# Mutations in a minibinder against a Pleosporales ABM domain-containing protein

Target, an ABM domain-containing protein from Pleosporales: MPSKPGAIVTVLYRRTSDLTFNAAYYLSTHIPLFTEKWTPHGLLGATLCEATADSEFAYTVVTEWKDAEGFSTAMKDEQESKIIMNDVPNFTSGAPIFVVGKILSKNTAEKI

Starting minibinder, 86 residues: NVEEILRKLSAEELVSLADRFFDRVEEEEKKGGGSSSSPAYRFLRKTFRRIKSSKLSDEEFREELRQLLQFIAFFNGDELKRFLLQ

The site spans a helical stretch of the target from E78 to N90, the loop from T92 to P96, and strand residues R14, I97 and F98. The starting binder meets it mainly with helices 3 and 4. The structures, and the effect of each mutation on binding, are computed predictions and have not been measured.

## S38A

S38A, in binder helix 3, leaves predicted binding essentially unchanged. Serine and alanine both only graze target N86, so the hydroxyl appears dispensable. Binder S36 gains a hydrogen bond to N86 involving the backbone, without evident benefit. The starting design stays.

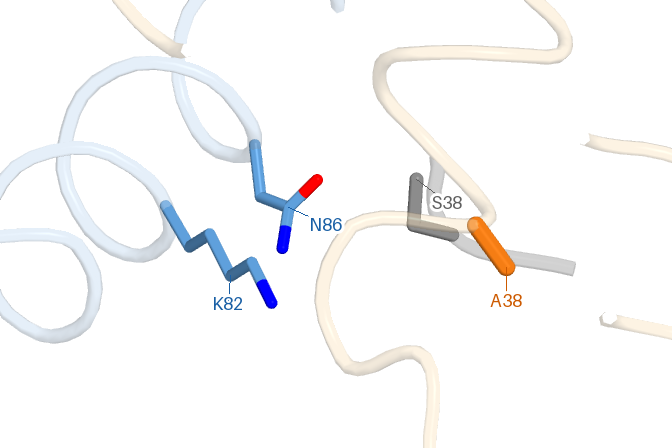
S38A near target K82 and N86, with the old side chain in gray, the new one in orange and target residues in blue. Throughout, dashed lines are the polar contacts of just the one model drawn; the description keeps to bonds found in a majority of the models.

## P39K and E79R

With P39K in helix 3 and E79R in helix 5, predicted binding is about the same. Position 39 trades contact with target N86 for contact with P89, while position 79 loses its marginal touch on target E78. Neither mutation is kept.

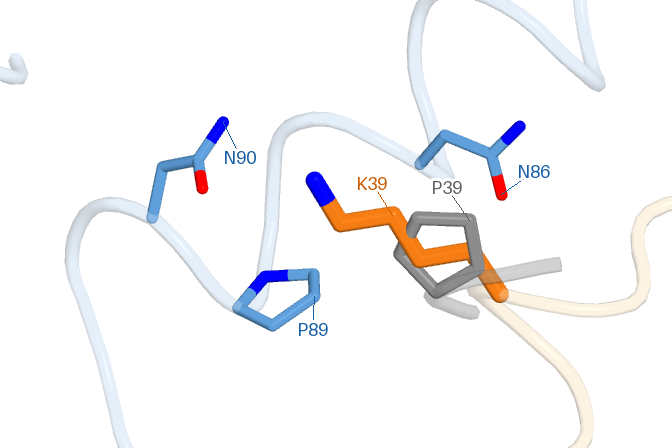
P39K with target N86, P89 and N90.

## F43Y and N76D

Combining F43Y in helix 3 with the loop mutation N76D reduces predicted binding. The model cannot place this binder reliably. F43 lies against target V88, P89 and S93 to A95, where an added hydroxyl may not fit. N76D puts a negative charge near target E78, so either mutation could be responsible. Both are dropped.

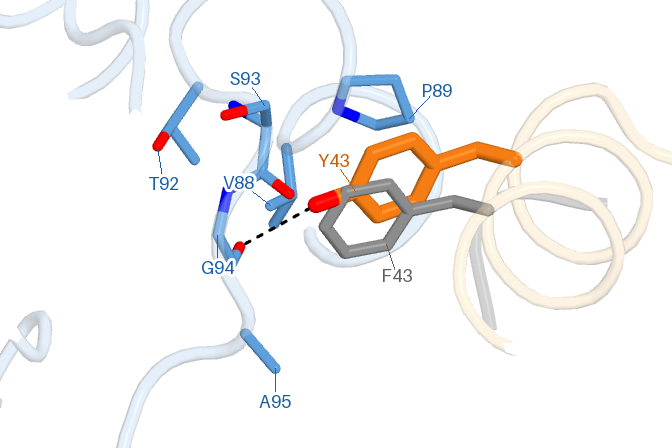
F43Y with target V88, P89 and T92 to A95.

## A40T

Predicted binding is reduced by A40T in helix 3. The alanine sits against target M85 and N86, with a backbone hydrogen bond to N86. A branched side chain may crowd that spot in this version of the interface, but the variant's placement is too uncertain to tell. Alanine stays.

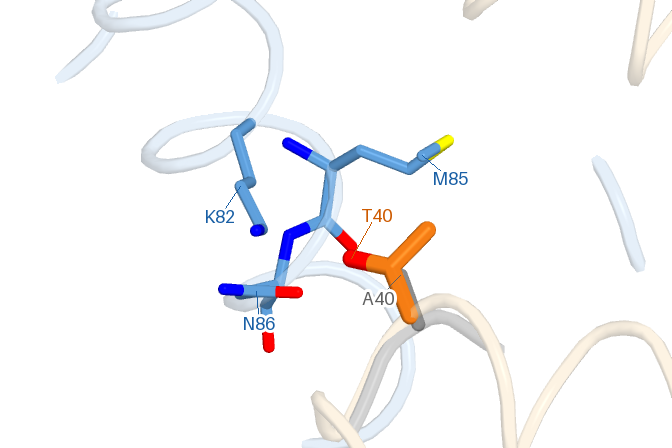
A40T, laid onto the earlier design's pose, with target K82, M85 and N86.

## T47N and D78S

T47N in helix 3 and D78S in helix 5 together improve predicted binding. Where threonine only brushes target S93, asparagine hydrogen-bonds to the backbone of S93 and A95 and rests against A95. Its amide suits the exposed peptide groups of a loop. S78 maintains hydrogen bonding to target E78 while removing a like charge, and binder F74 gains contact with target M75. Either mutation could account for the gain, and the pair becomes the best design so far.

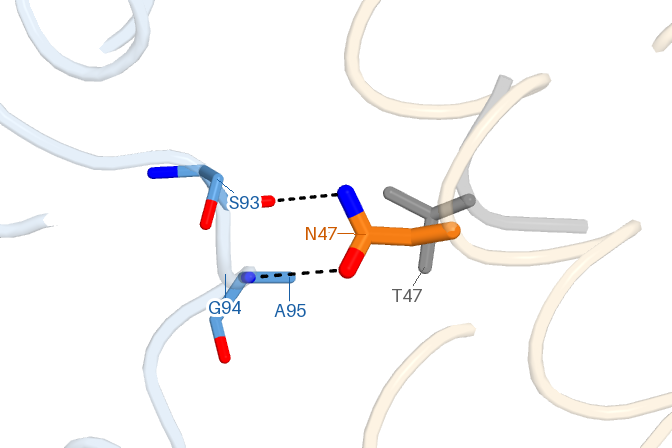
T47N with target S93, G94 and A95.

## F71E

F71E, in binder helix 4, greatly reduces predicted binding. The phenylalanine occupies a nonpolar patch formed by target M85, A95, P96 and F98, and the variant has no reliable placement. Burying a carboxylate there would probably be costly, as would losing the ring. The mutation is rejected.

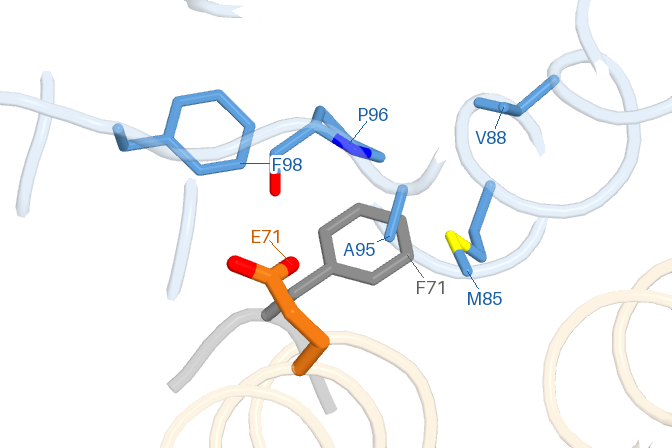
Binder F71E with target M85, V88, A95, P96 and F98.

## F71M and F75R

Predicted binding is also sharply reduced by F71M with F75R, both in helix 4. Again the model finds no dependable arrangement. Both original rings contact target M85. Methionine is nonpolar but lacks a ring's broad face, and arginine brings a charge to the same surface. Their effects cannot be separated, and neither is kept.

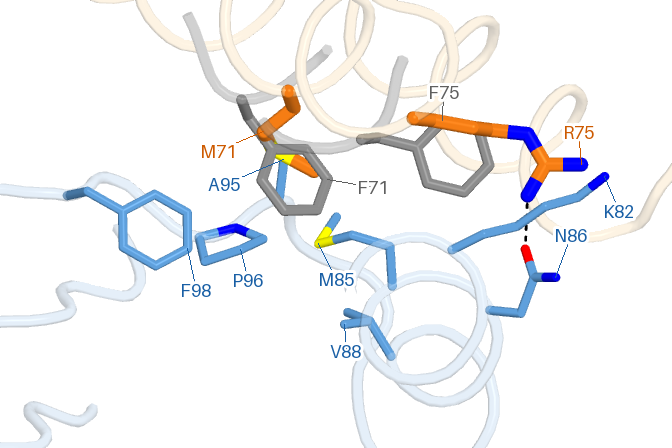
Binder F71M and F75R with target K82, M85, N86, V88, A95, P96 and F98.

## F74Y

F74Y in helix 4 improves predicted binding. Tyrosine meets the same target residues as phenylalanine, namely F71, M75 and F98. The contacts do not explain the gain, although the position evidently accepts a slightly larger ring system. This is now the best design so far.

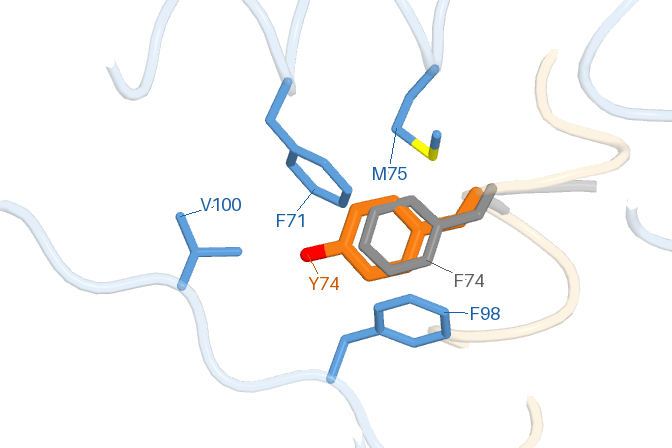
F74Y with target F71, M75, F98 and V100.

## Y74W

Y74W, at the same position, improves predicted binding again. Tryptophan retains target M75 and F98 and reaches M85 in place of target F71. Its broad indole plausibly covers this nonpolar surface more fully.

The rest of the interface also shifts. Binder K46 forms a salt bridge with target D18, and binder R50 and E64 meet target T16 and I97, respectively. Binder A40 loses target N86, F43 loses V88, and binder F71 loses A95. W74 is carried forward.

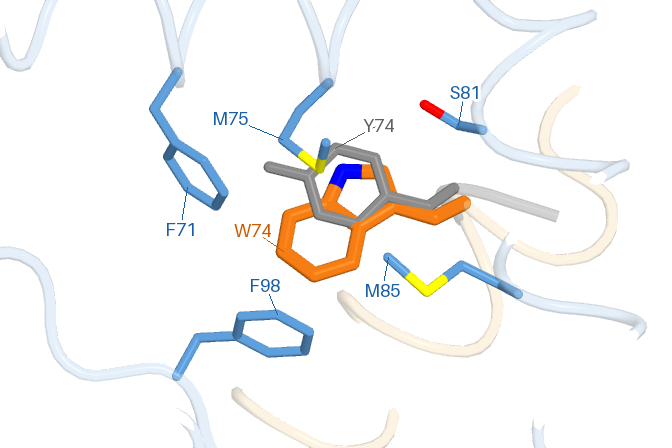
Y74W, with the old binder laid onto the new pose, beside target F71, M75, S81, M85 and F98.

## L85R

L85R, in binder helix 5, reduces predicted binding. Neither side chain has a persistent contact with the target, so the interface offers no explanation. An effect on the binder's own packing is possible. Leucine is retained.

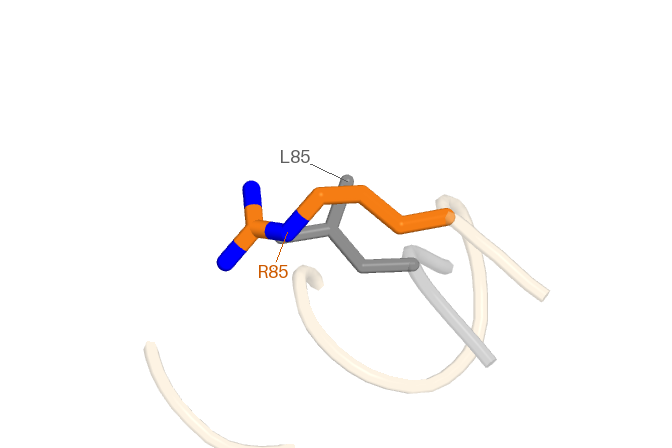
Binder L85R, with no target residue close enough to draw.

## L17V and S36D

For L17V in helix 2 with the loop mutation S36D, predicted binding is reduced. Neither position makes lasting target contact before or after, which suggests an indirect effect. Binder F43 regains target V88 and S78 hydrogen-bonds to target E78. However, the K46 salt bridge, the contact of W74 with target M85 and the backbone hydrogen bond between F75 and target N86 all disappear. The pair is discarded.

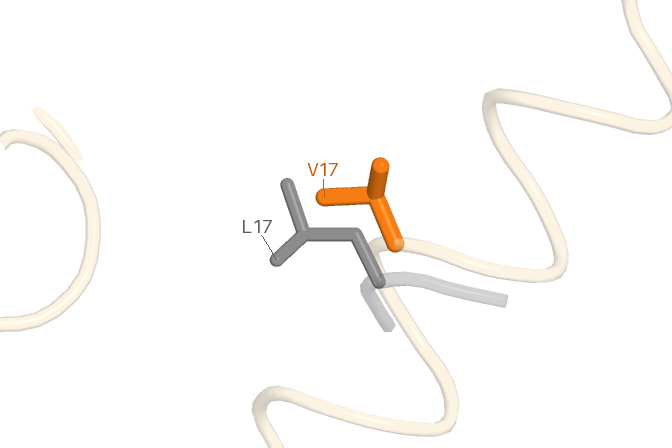
L17V, with no target residue close enough to draw.

## F75L

F75L in helix 4 reduces predicted binding. Leucine keeps target M85 and N86 but loses P89 and the backbone hydrogen bond to N86, although binder F43 picks up target V88. With the current neighbours, the smaller side chain may leave this surface underfilled. Phenylalanine stays.

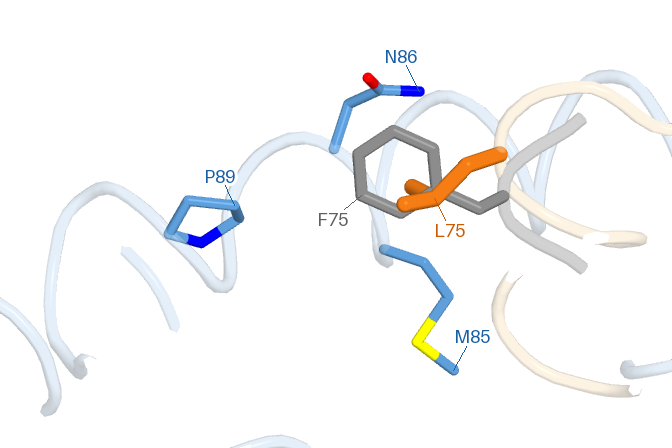
F75L with target M85, N86 and P89.

## F43L

Predicted binding is reduced with F43L in helix 3. Leucine still meets target P89, S93 and A95 and adds V88, but loses G94. Among several shifts elsewhere, W74 loses target M85 and F75 loses its hydrogen bond to target N86. A flat ring may lie better along the glycine-containing loop, and F43 is retained.

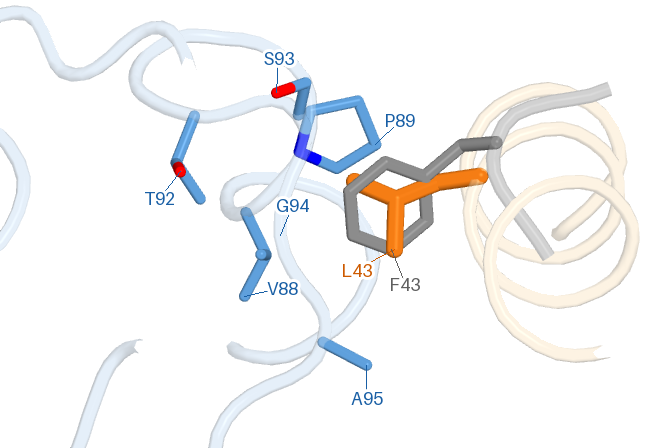
F43L with target V88, P89 and T92 to A95.

## A40T and F75L

A40T in helix 3 with F75L in helix 4 improves predicted binding. Each was unfavorable alone, although A40T was tested before positions 47, 74 and 78 changed. L75 again holds target M85 and N86 while giving up P89 and the hydrogen bond. T40 lightly touches N86, where alanine by now has no lasting contact.

These contacts do little to explain the gain. One inference is that a larger residue at 40 and a smaller one at 75 complement each other around N86. The pair becomes the best design so far.

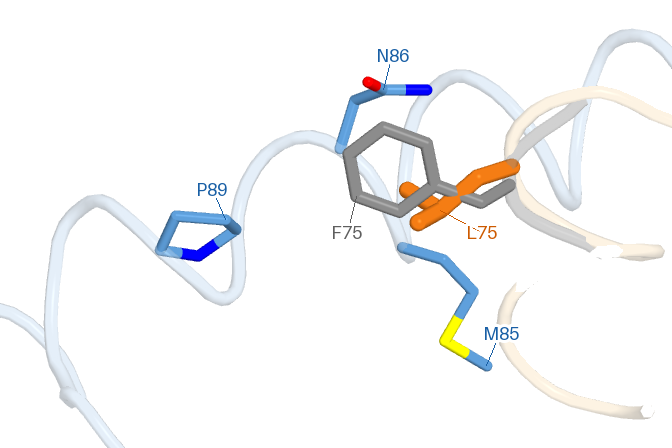
F75L in the double mutant, with target M85, N86 and P89.

## P39K

P39K alone, in helix 3, makes no clear difference to predicted binding. Unlike the proline in this design, lysine reaches the target, lying against P89 and hydrogen-bonding to N90. Binder F43 regains target V88, but the K46 salt bridge to target D18 is lost, possibly offsetting the gains. The mutation is not adopted.

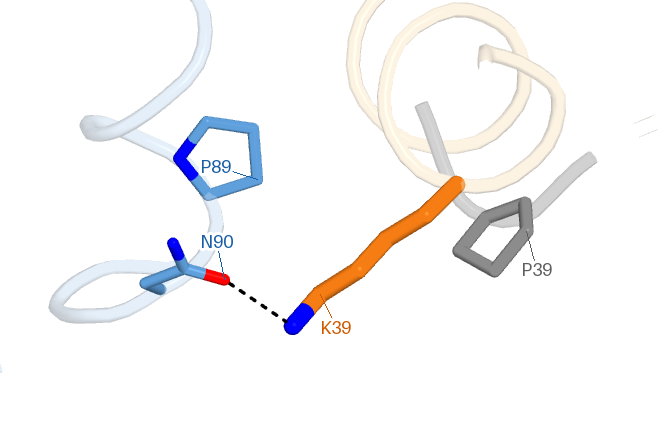
P39K with target P89 and N90.

## S36D and P39K

The loop mutation S36D, joined to P39K in helix 3, improves predicted binding. D36 forms a salt bridge with target K82, which serine did not contact, and K39 again engages P89 and N90. Binder S37 hydrogen-bonds to target N86, T40 meets P89 and F43 meets V88. The K46 bridge and the contact of L75 with N86 are lost.

Since P39K alone is neutral, the added aspartate appears to make the difference. It formed no such bridge alongside L17V, so its benefit probably depends on its surroundings. Both mutations are kept.

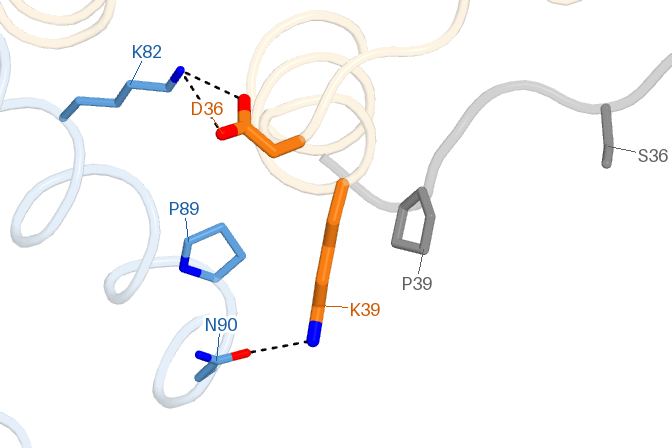
S36D and P39K with target K82, P89 and N90.

## The final design

The best design overall carries S36D, P39K, A40T, T47N, F74W, F75L and D78S. Its predicted binding is greatly improved over the start, and its interface is modelled with confidence.

Final sequence: NVEEILRKLSAEELVSLADRFFDRVEEEEKKGGGSDSSKTYRFLRKNFRRIKSSKLSDEEFREELRQLLQFIAWLNGSELKRFLLQ

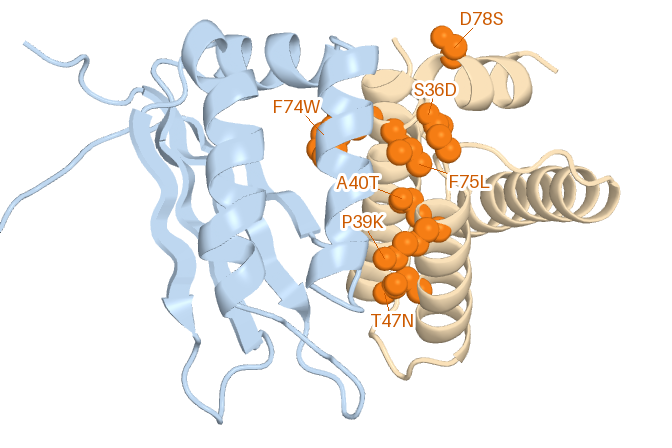
The final complex, with the target in pale blue, the binder in pale orange and side chains that differ from the start as orange spheres.

## What the target wants from a binder

The predictions favor a nonpolar, largely aromatic centre. Binder F43 covers target V88, P89 and S93 to A95, and binder F71 covers M85, V88 and P96. At position 74, tryptophan is preferred to tyrosine and tyrosine to phenylalanine, against target F71, M75, M85 and F98. Position 75 suits a hydrophobic residue beside target M85, with leucine favored only when paired with T40.

Around this centre, the predictions favor matched polar groups. Binder D36 pairs with target K82, in a design that also has K39 reaching N90. N47, which binds the backbone of the target loop, and S78, which binds target E78, are supported as a pair. Binder E64 and Q67 engage target R14, I97 and F98, but were never varied.

The predictions argue against a negative charge at binder position 71, leucine at 43, and the pairs F71M with F75R and F43Y with N76D. Positions away from the target also need care, as L85R shows, and a mutation that is unfavorable alone may help once its neighbours change.